Q: The target is a WYL domain-containing protein from Bacillus.

Target sequence: MDFLLRRSMKENMPVEIIYDKGNEFSKRMINVFEIEQDHVKAFCYTRNQMRTFRTERILAVAPVQIVKNYSLNA

Starting antibody Fv: VH: EVQLVQSGAEVKKPGSSVKVSCKASGGTFSISEISWVRQAPGQGLEWMGGIFPGSGVTNYAQKFQGRVTITADESTSTAYMELSSLRSEDTAVYYCARLDGSPGSRSFNSWGQGTLVTVSS VL: NFMLTQPHSVSESPGKTVTISCTRSSGNIENKAVYWYQQRPGSAPTTVIYRYSNRPSGVPDRFSGSIDSSSNSASLTISGLKTEDEADYYCQSLDFSLNNWVFGGGTKLTVL

Structure prediction before any mutation:
Amino acid sequence: MDFLLRRSMKENMPVEIIYDKGNEFSKRMINVFEIEQDHVKAFCYTRNQMRTFRTERILAVAPVQIVKNYSLNA
Amino acid sequence: EVQLVQSGAEVKKPGSSVKVSCKASGGTFSISEISWVRQAPGQGLEWMGGIFPGSGVTNYAQKFQGRVTITADESTSTAYMELSSLRSEDTAVYYCARLDGSPGSRSFNSWGQGTLVTVSS
Amino acid sequence: NFMLTQPHSVSESPGKTVTISCTRSSGNIENKAVYWYQQRPGSAPTTVIYRYSNRPSGVPDRFSGSIDSSSNSASLTISGLKTEDEADYYCQSLDFSLNNWVFGGGTKLTVL
Repeated sequence: MDFLLRRSMKENMPVEIIYDKGNEFSKRMINVFEIEQDHVKAFCYTRNQMRTFRTERILAVAPVQIVKNYSLNA
Repeated sequence: EVQLVQSGAEVKKPGSSVKVSCKASGGTFSISEISWVRQAPGQGLEWMGGIFPGSGVTNYAQKFQGRVTITADESTSTAYMELSSLRSEDTAVYYCARLDGSPGSRSFNSWGQGTLVTVSS
Repeated sequence: NFMLTQPHSVSESPGKTVTISCTRSSGNIENKAVYWYQQRPGSAPTTVIYRYSNRPSGVPDRFSGSIDSSSNSASLTISGLKTEDEADYYCQSLDFSLNNWVFGGGTKLTVL
């Protein structure tokens, strides 16, 4: 289990993930709300909506440097 | 953290509509949900719905679907809630709130001051 | 979807400890974020606990949040009660399947 995903959920901290969609990889900026057995429920800033991510498809997780007036989806 | 300031109190007749504004300042407007919560006199908090201002995606509680419309204007950092077909049971204080706060923030005091809407004949 | 059930009222003397429960009707509360709000008479609510057990800046450490998986409930504990703690308290959680926020019914805390 990734420490950064749990810190995102516990501390309201956004993280960046590399996600395997099956036919391509995508970079997603997320804020984790729930960690369940084999998936993660999060708000996806990249899509500006709530999403479910399969843990096995999360290839990388990194912290995000937050700028106070940034736009995550622009 | 963002500061939320709402429009003033309103007195409405049954069958009419009300539109309450919620202006955000001092923080980021577009990156998290703005919710609307009401409280009838002597009653608890009731979530009505919310909007993600960056995408315009809205979610409404089933009780209010068809009567509530929530919008946002990013250029003015203002969210709006419109409730139609008003009844006396809609008399309440209406709050806007950022219920999960800004990303990375440990300051979570993001409720508007409330707007009293009175529906009477 | 689910409901959050709170006691209607609790009371306790100044200096003592009180615990307010918040029971989730379905789904395992242990893996869900739970929030607590304080509302004094005539005022807007303020957040006292976010995401499990975290206190916002400015909330005293005598406020604490916890989870009890065996009863499927969250609890707000207030130690060293003060008369200014007299308020209504609401728990809240997100229904991720509907993207709806769910409030508990609220608990009136009386400090006598």

A: Every structure and every effect of a mutation here is inferred from computer predictions, not measured.

Q: Numbering sequentially along each chain, VL Tyr52 rests against the target's Met9 and Lys10. With VL Tyr52Asp, is predicted binding tightened or loosened?

A: Loosened, by the look of it, so the starting design remains the incumbent. No reliable bound arrangement emerges. In this background, aspartate presumably fails to make up for the lost ring packing.

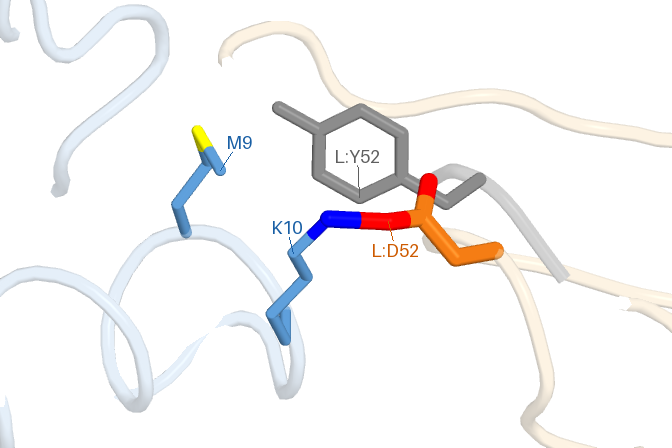
VL Tyr52Asp beside target Met9 and Lys10, with the old side chain gray, the new one orange and target residues blue. Only one of the repeated predictions is pictured each time, with dashes for its possible hydrogen bonds; a bond that most other predictions lack is treated as absent in the text.

Q: Next come VH Ile31Tyr and VH Gly104Lys. The isoleucine touches target Leu72, and the glycine shares a backbone hydrogen bond with target Asn12. Is this variant expected to bind less well than the incumbent?

A: Yes, weaker binding is predicted, and both are dropped. The variant cannot be placed with confidence. Added bulk at either site might be responsible.

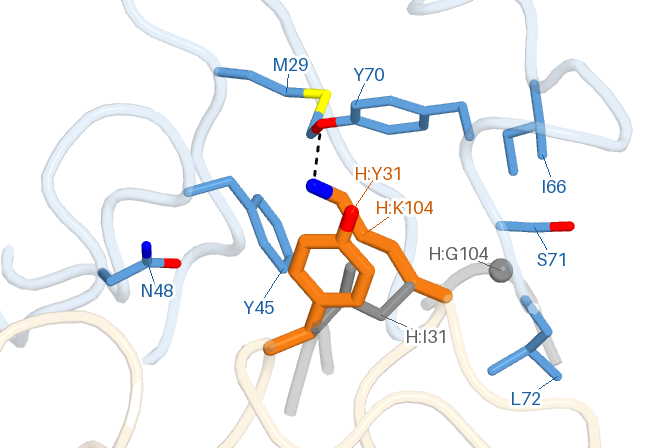
VH Ile31Tyr and VH Gly104Lys, with target residues including Tyr45, Tyr70 and Leu72.

Q: VH Phe52 lies against target Phe43. Is the VH Phe52Tyr variant predicted to bind more strongly?

A: No, it appears comparable, and the incumbent stays. Tyrosine meets the same target ring, suggesting that its hydroxyl adds little. New contacts elsewhere, with target Tyr70 and Met9, bring no evident advantage.

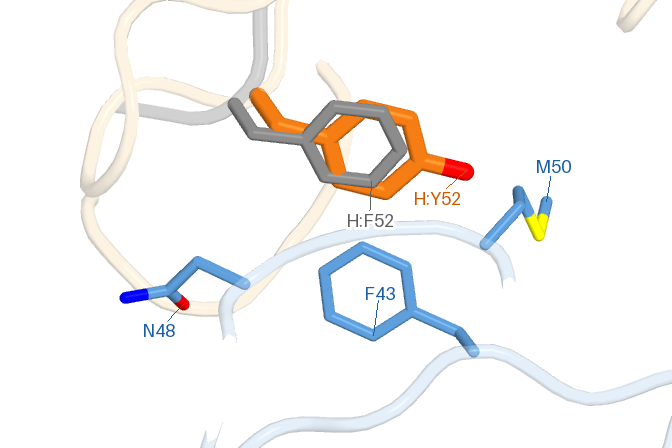
VH Phe52Tyr with target Phe43, Asn48 and Met50.

Q: This round pairs VH Pro103Trp with VL Arg51Leu. The proline touches target Pro14 and Tyr45. The arginine hydrogen-bonds to target Asn12 and Asn31 and the backbone of Ser8, Met9 and Val32, and leans on Lys10 and Phe33. Does the pair enhance predicted binding?

A: No, it greatly reduces it, leaving no trustworthy pose, and is discarded. Leucine cannot reproduce arginine's hydrogen bonds, though tryptophan might also distort CDR-H3.

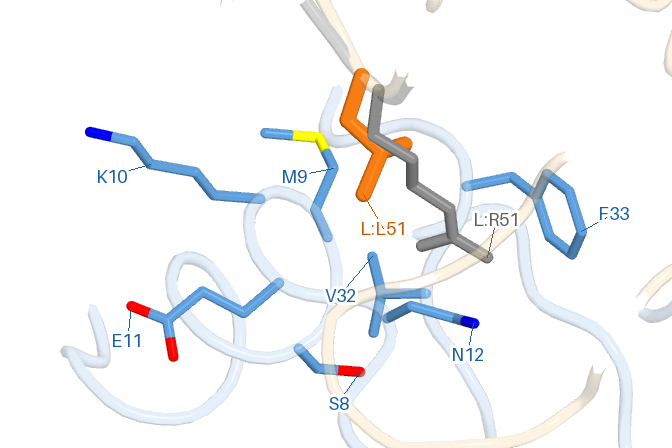
VL Arg51Leu laid onto the earlier design's pose, with target Ser8, Met9, Asn12, Val32 and Phe33.

Q: VL Phe96 nestles among target Phe33, Lys41, Ala42, Met50 and Arg51. With VL Phe96Gln, is modelled binding tightened or loosened?

A: Much loosened, by the look of it, so the incumbent holds. The pose is uncertain, but glutamine may give up the ring's packing without finding suitable polar partners in exchange.

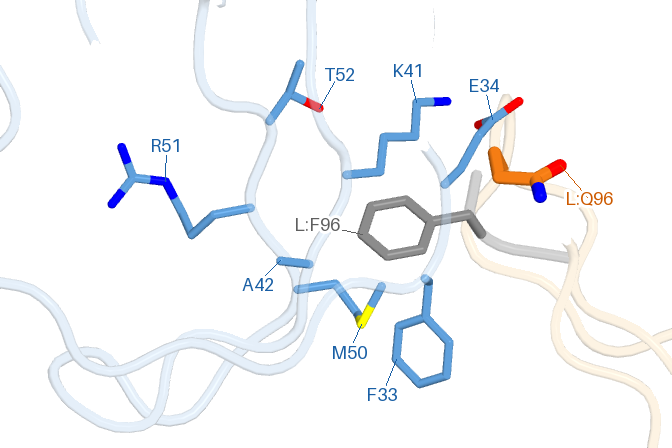
VL Phe96Gln with target Phe33, Lys41, Ala42, Met50 and Arg51.

Q: VL Asn54 hydrogen-bonds to the backbone of target Lys10. Would one expect VL Asn54Glu to bind less well than the incumbent?

A: Yes, far weaker binding is expected, with no dependable placement, and asparagine stays. Its amide can donate a hydrogen bond, whereas glutamate's carboxylate cannot. Repulsion from nearby target Glu11 may contribute.

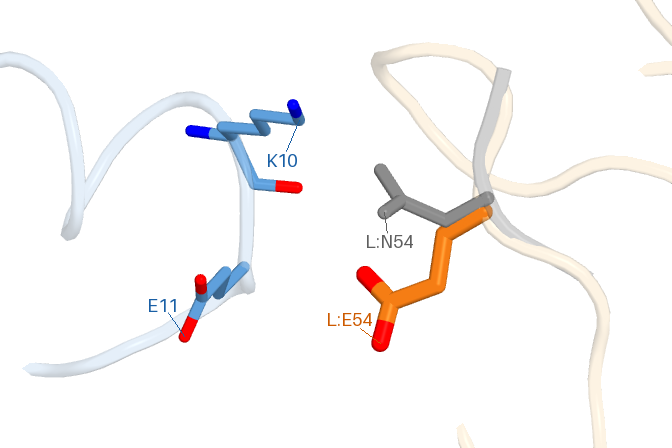
VL Asn54Glu laid onto the earlier design's pose, with target Lys10 and Glu11.

Q: VH Thr28 touches target Asn69, and VL Phe96 occupies the patch around target Phe33 and Met50. Is a variant with VH Thr28Glu and VL Phe96Glu predicted to bind more strongly?

A: No, it is predicted to bind far more weakly and is set aside. Its contacts are unresolved. A carboxylate near target Glu34 and Glu36 could be unfavorable, but the mutations' effects cannot be separated.

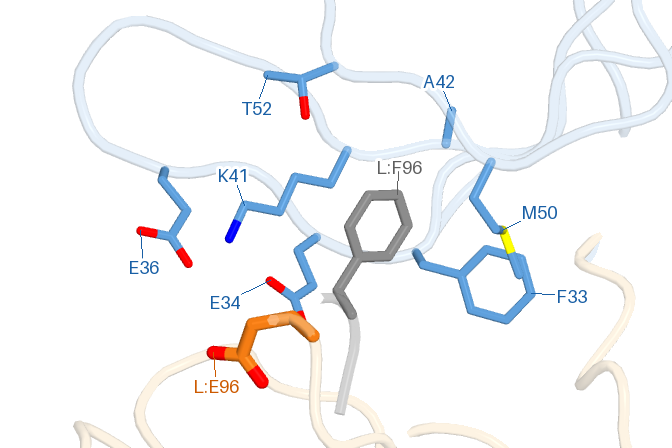
VL Phe96Glu laid onto the earlier design's pose, with target Phe33, Glu34, Glu36 and Lys41.

Q: Now VH Gly101Phe is combined with VL Tyr52Asp. The glycine only grazes target Asn12, while the tyrosine covers target Met9 and Lys10. Does this enhance predicted binding?

A: Yes, it does, and this becomes the incumbent. VH Phe101 gathers target Phe33, Phe43 and Tyr45 around its ring and makes a backbone hydrogen bond to that tyrosine. VL Asp52 forms a salt bridge with target Lys10. Elsewhere, VH gains packing on target Phe43 and Gln49, while VH Asp100 and VH Gly104 lose their bonds to target Asn12.

Since the aspartate alone is unfavorable, the phenylalanine probably drives the gain by filling an aromatic patch. Whether the aspartate helps alongside it is unknown.

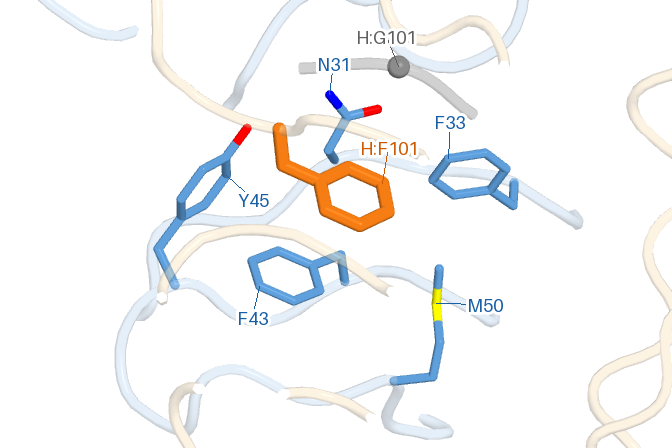
VH Gly101Phe, with the old binder laid onto the new pose, among target Phe33, Phe43 and Tyr45.

Q: VH Ser55 hydrogen-bonds to the backbone of target Asn48, and VL Leu94 touches target Phe33. With VH Ser55His and VL Leu94Tyr, is predicted binding tightened or loosened?

A: Sharply loosened, it seems, so neither is kept. No convincing complex forms in the prediction. Either larger side chain might crowd the interface.

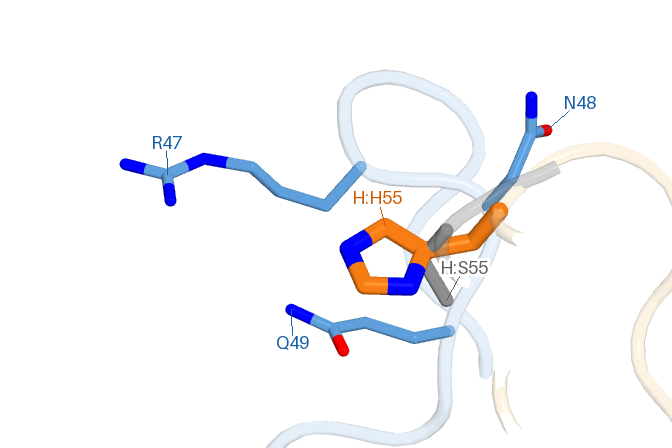
VH Ser55His with target Arg47, Asn48 and Gln49.

Q: VL Leu94Arg changes only that leucine beside target Phe33. Is weaker binding expected?

A: No, comparable binding is predicted, and the incumbent is unchanged. Arginine lies against target Met50, while VL Trp101 picks up contact with target Phe33. That exchange may explain why a flexible, charged residue is tolerated.

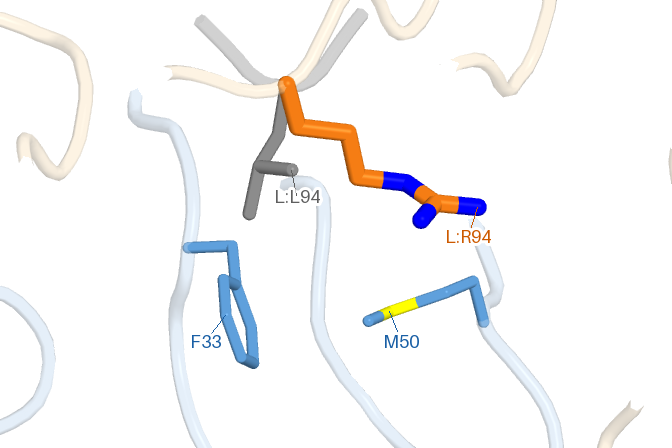
VL Leu94Arg with target Phe33 and Met50.

Q: VH Gly54 just brushes target Asn48. Is VH Gly54Asp predicted to bind more strongly?

A: No, as modelled it appears to bind more weakly, so glycine stays. Aspartate hydrogen-bonds to target Asn48, but VH Ser55 shifts from that residue to target Gln49, which loses its contact with VH Val57. A side chain here may disturb a loop shape that glycine permits.

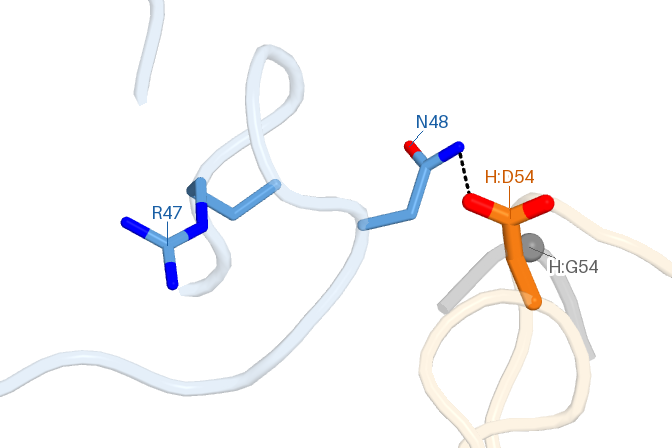
VH Gly54Asp with target Arg47 and Asn48.

Q: In the incumbent, VH Phe52 contacts target Phe43, Gln49 and Met50, and VL Phe96 contacts target Phe33, Lys41 and Met50. Do VH Phe52Ile and VL Phe96Trp together enhance modelled binding?

A: No, they reduce it greatly and are dropped. Tryptophan preserves the old contacts, while isoleucine retains only target Phe43. Lost VH packing is a plausible cause, though strain from the larger VL ring cannot be excluded.

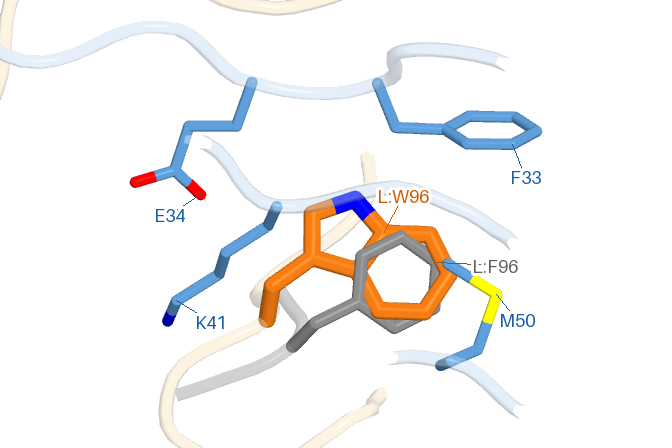
VL Phe96Trp with target Phe33, Glu34, Lys41 and Met50.

Q: VL Arg51 still holds its hydrogen-bond network with the target's backbone, Asn12 and Asn31. With VL Arg51Phe, is predicted binding tightened or loosened?

A: Greatly loosened, by the look of it, and arginine stays. The ring still touches target Asn12 and Phe33, but the network disappears, as does the salt bridge from VL Asp52 to target Lys10. This site seems to need hydrogen-bond donors, for which packing is no substitute.

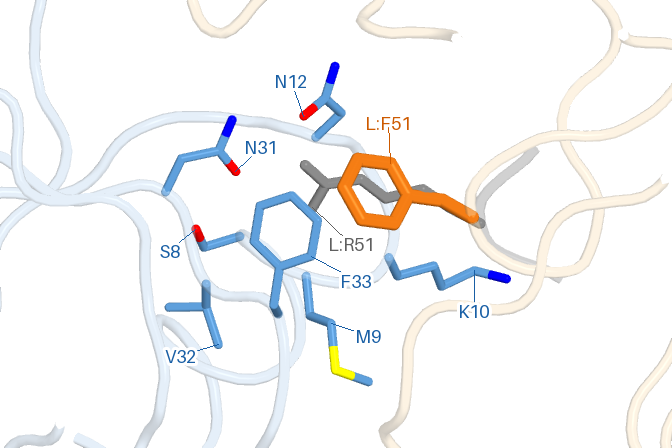
VL Arg51Phe with target Ser8, Met9, Asn12, Asn31, Val32 and Phe33.

Q: VL Asn31 hydrogen-bonds to target Arg6 and pairs backbone to backbone with target Ile35. Would one expect VL Asn31Ile to bind less well?

A: Yes, weaker binding is expected, so it is not adopted. Isoleucine touches target Glu36 but makes neither bond, and VL Ala33 loses its backbone bond to target Phe33. The branched, nonpolar side chain probably nudges CDR-L1 out of alignment.

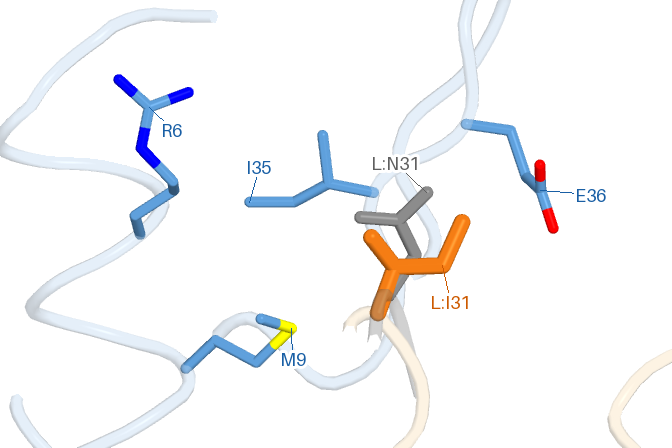
VL Asn31Ile with target Arg6, Met9, Ile35 and Glu36.

Q: VH Ser105 has only a glancing contact with target Asn12. Is VH Ser105His predicted to bind more strongly?

A: No, it appears comparable, and the incumbent stands. Histidine finds no consistent partner on the target, so this position likely contributes little.

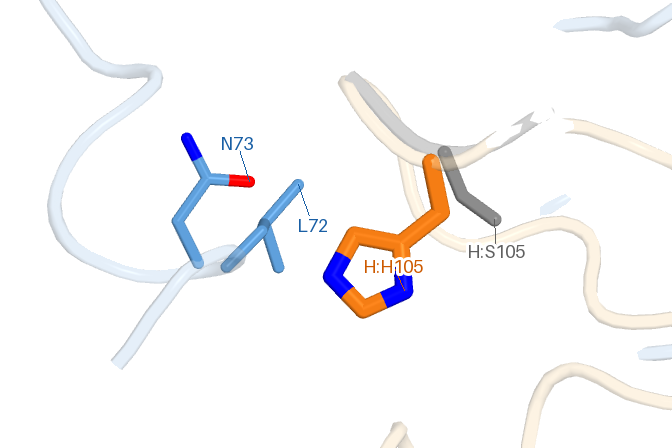
VH Ser105His with target Leu72 and Asn73.

Q: VL Phe96 sits against target Phe33, Lys41 and Met50, with a backbone hydrogen bond to that lysine. Does VL Phe96Ser enhance predicted binding?

A: Yes, it enhances it, giving a new incumbent. Serine keeps the lysine contacts and adds a hydrogen bond to target Glu34. VL Asn99 now bonds to target Lys41, and VL Trp101 replaces VL Leu94 against target Phe33. A small hydroxyl-bearing residue may let CDR-L3 settle in a way the longer glutamine cannot, although that earlier round has a different background.

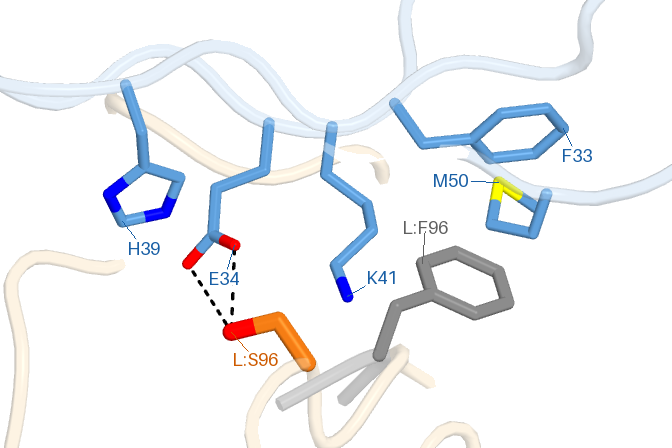
VL Phe96Ser with target Phe33, Glu34, Lys41 and Met50.

Q: Back at VH Gly54, which scarcely reaches target Asn48, does VH Gly54Tyr tighten or loosen modelled binding?

A: It seems to loosen it, so glycine is retained. Tyrosine lies against target Asn48 and bonds to it through the backbone, and VH Ser30 and VH Ser55 gain similar bonds. These added contacts do not explain the decline. With aspartate also unfavorable, the loop may need glycine's conformational freedom.

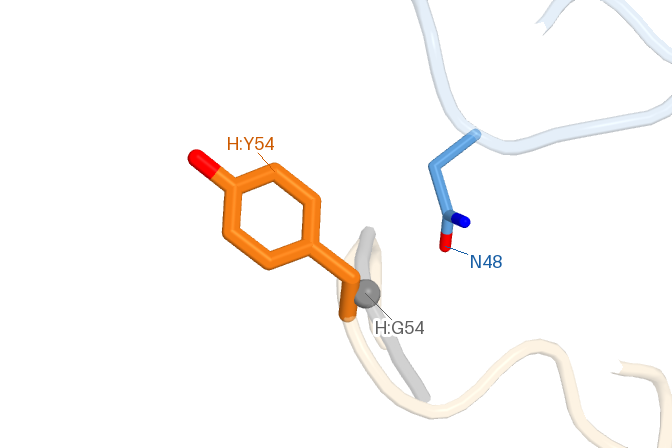
VH Gly54Tyr with target Asn48.

Q: VL Ala33 shares a backbone hydrogen bond with target Phe33. Is weaker binding expected from VL Ala33Val?

A: No, better binding is predicted, and it becomes the incumbent. Valine fits against target Met9 and Phe33, and VL Asn31 gains packing on target Glu36. The added hydrophobic contact apparently outweighs losing the backbone bond and the contacts of VH Phe101 with target Asn31 and VL Tyr35 with target Phe33.

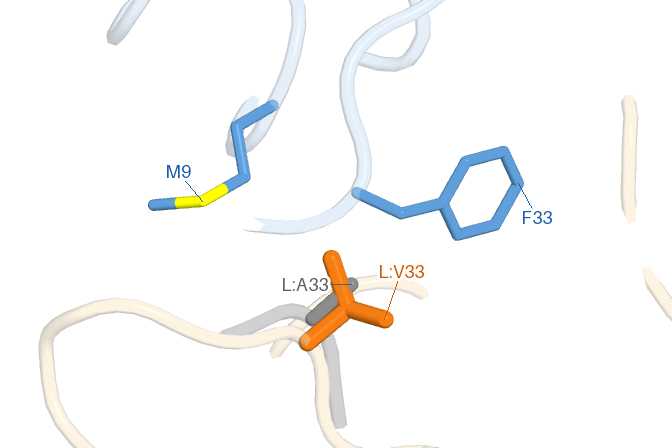
VL Ala33Val with target Met9 and Phe33.

Q: Which design is best overall?

A: The one carrying VH Gly101Phe, VL Ala33Val, VL Tyr52Asp and VL Phe96Ser. It is predicted to bind far better than the start, with a confidently modelled interface.

Its sequence: VH: EVQLVQSGAEVKKPGSSVKVSCKASGGTFSISEISWVRQAPGQGLEWMGGIFPGSGVTNYAQKFQGRVTITADESTSTAYMELSSLRSEDTAVYYCARLDFSPGSRSFNSWGQGTLVTVSS VL: NFMLTQPHSVSESPGKTVTISCTRSSGNIENKVVYWYQQRPGSAPTTVIYRDSNRPSGVPDRFSGSIDSSSNSASLTISGLKTEDEADYYCQSLDSSLNNWVFGGGTKLTVL

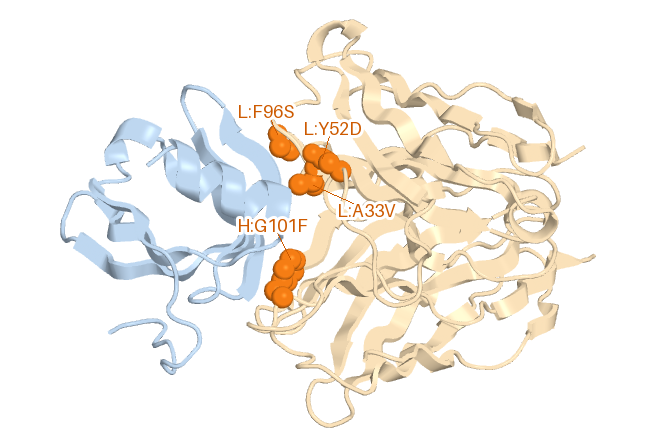
The whole final complex, with the target pale blue, the binder pale orange and side chains that differ from the start as orange spheres.

Q: What does this target want from a binder?

A: The predictions favor hydrophobic cover for the target's Phe33, Phe43 and Tyr45: an aromatic ring at VH 101, phenylalanine or tyrosine at VH 52, and a compact valine at VL 33 that also reaches target Met9.

Around that patch, they favor well-placed polar groups. VL Arg51 and VL Asn54 bond to the target's backbone, and VL Asn31 engages target Arg6 and Ile35. With VH Phe101 present, a small serine at VL 96 suits target Glu34 and Lys41, and VL Asp52 can pair with target Lys10.

They disfavor nonpolar replacements for VL Arg51 or VL Asn31, glutamate at VL 54, and giving up VH Gly54, even for extra contacts. In the starting background, they also disfavor glutamine at VL 96 and aspartate alone at VL 52, so each mutation is best judged in the company of the others.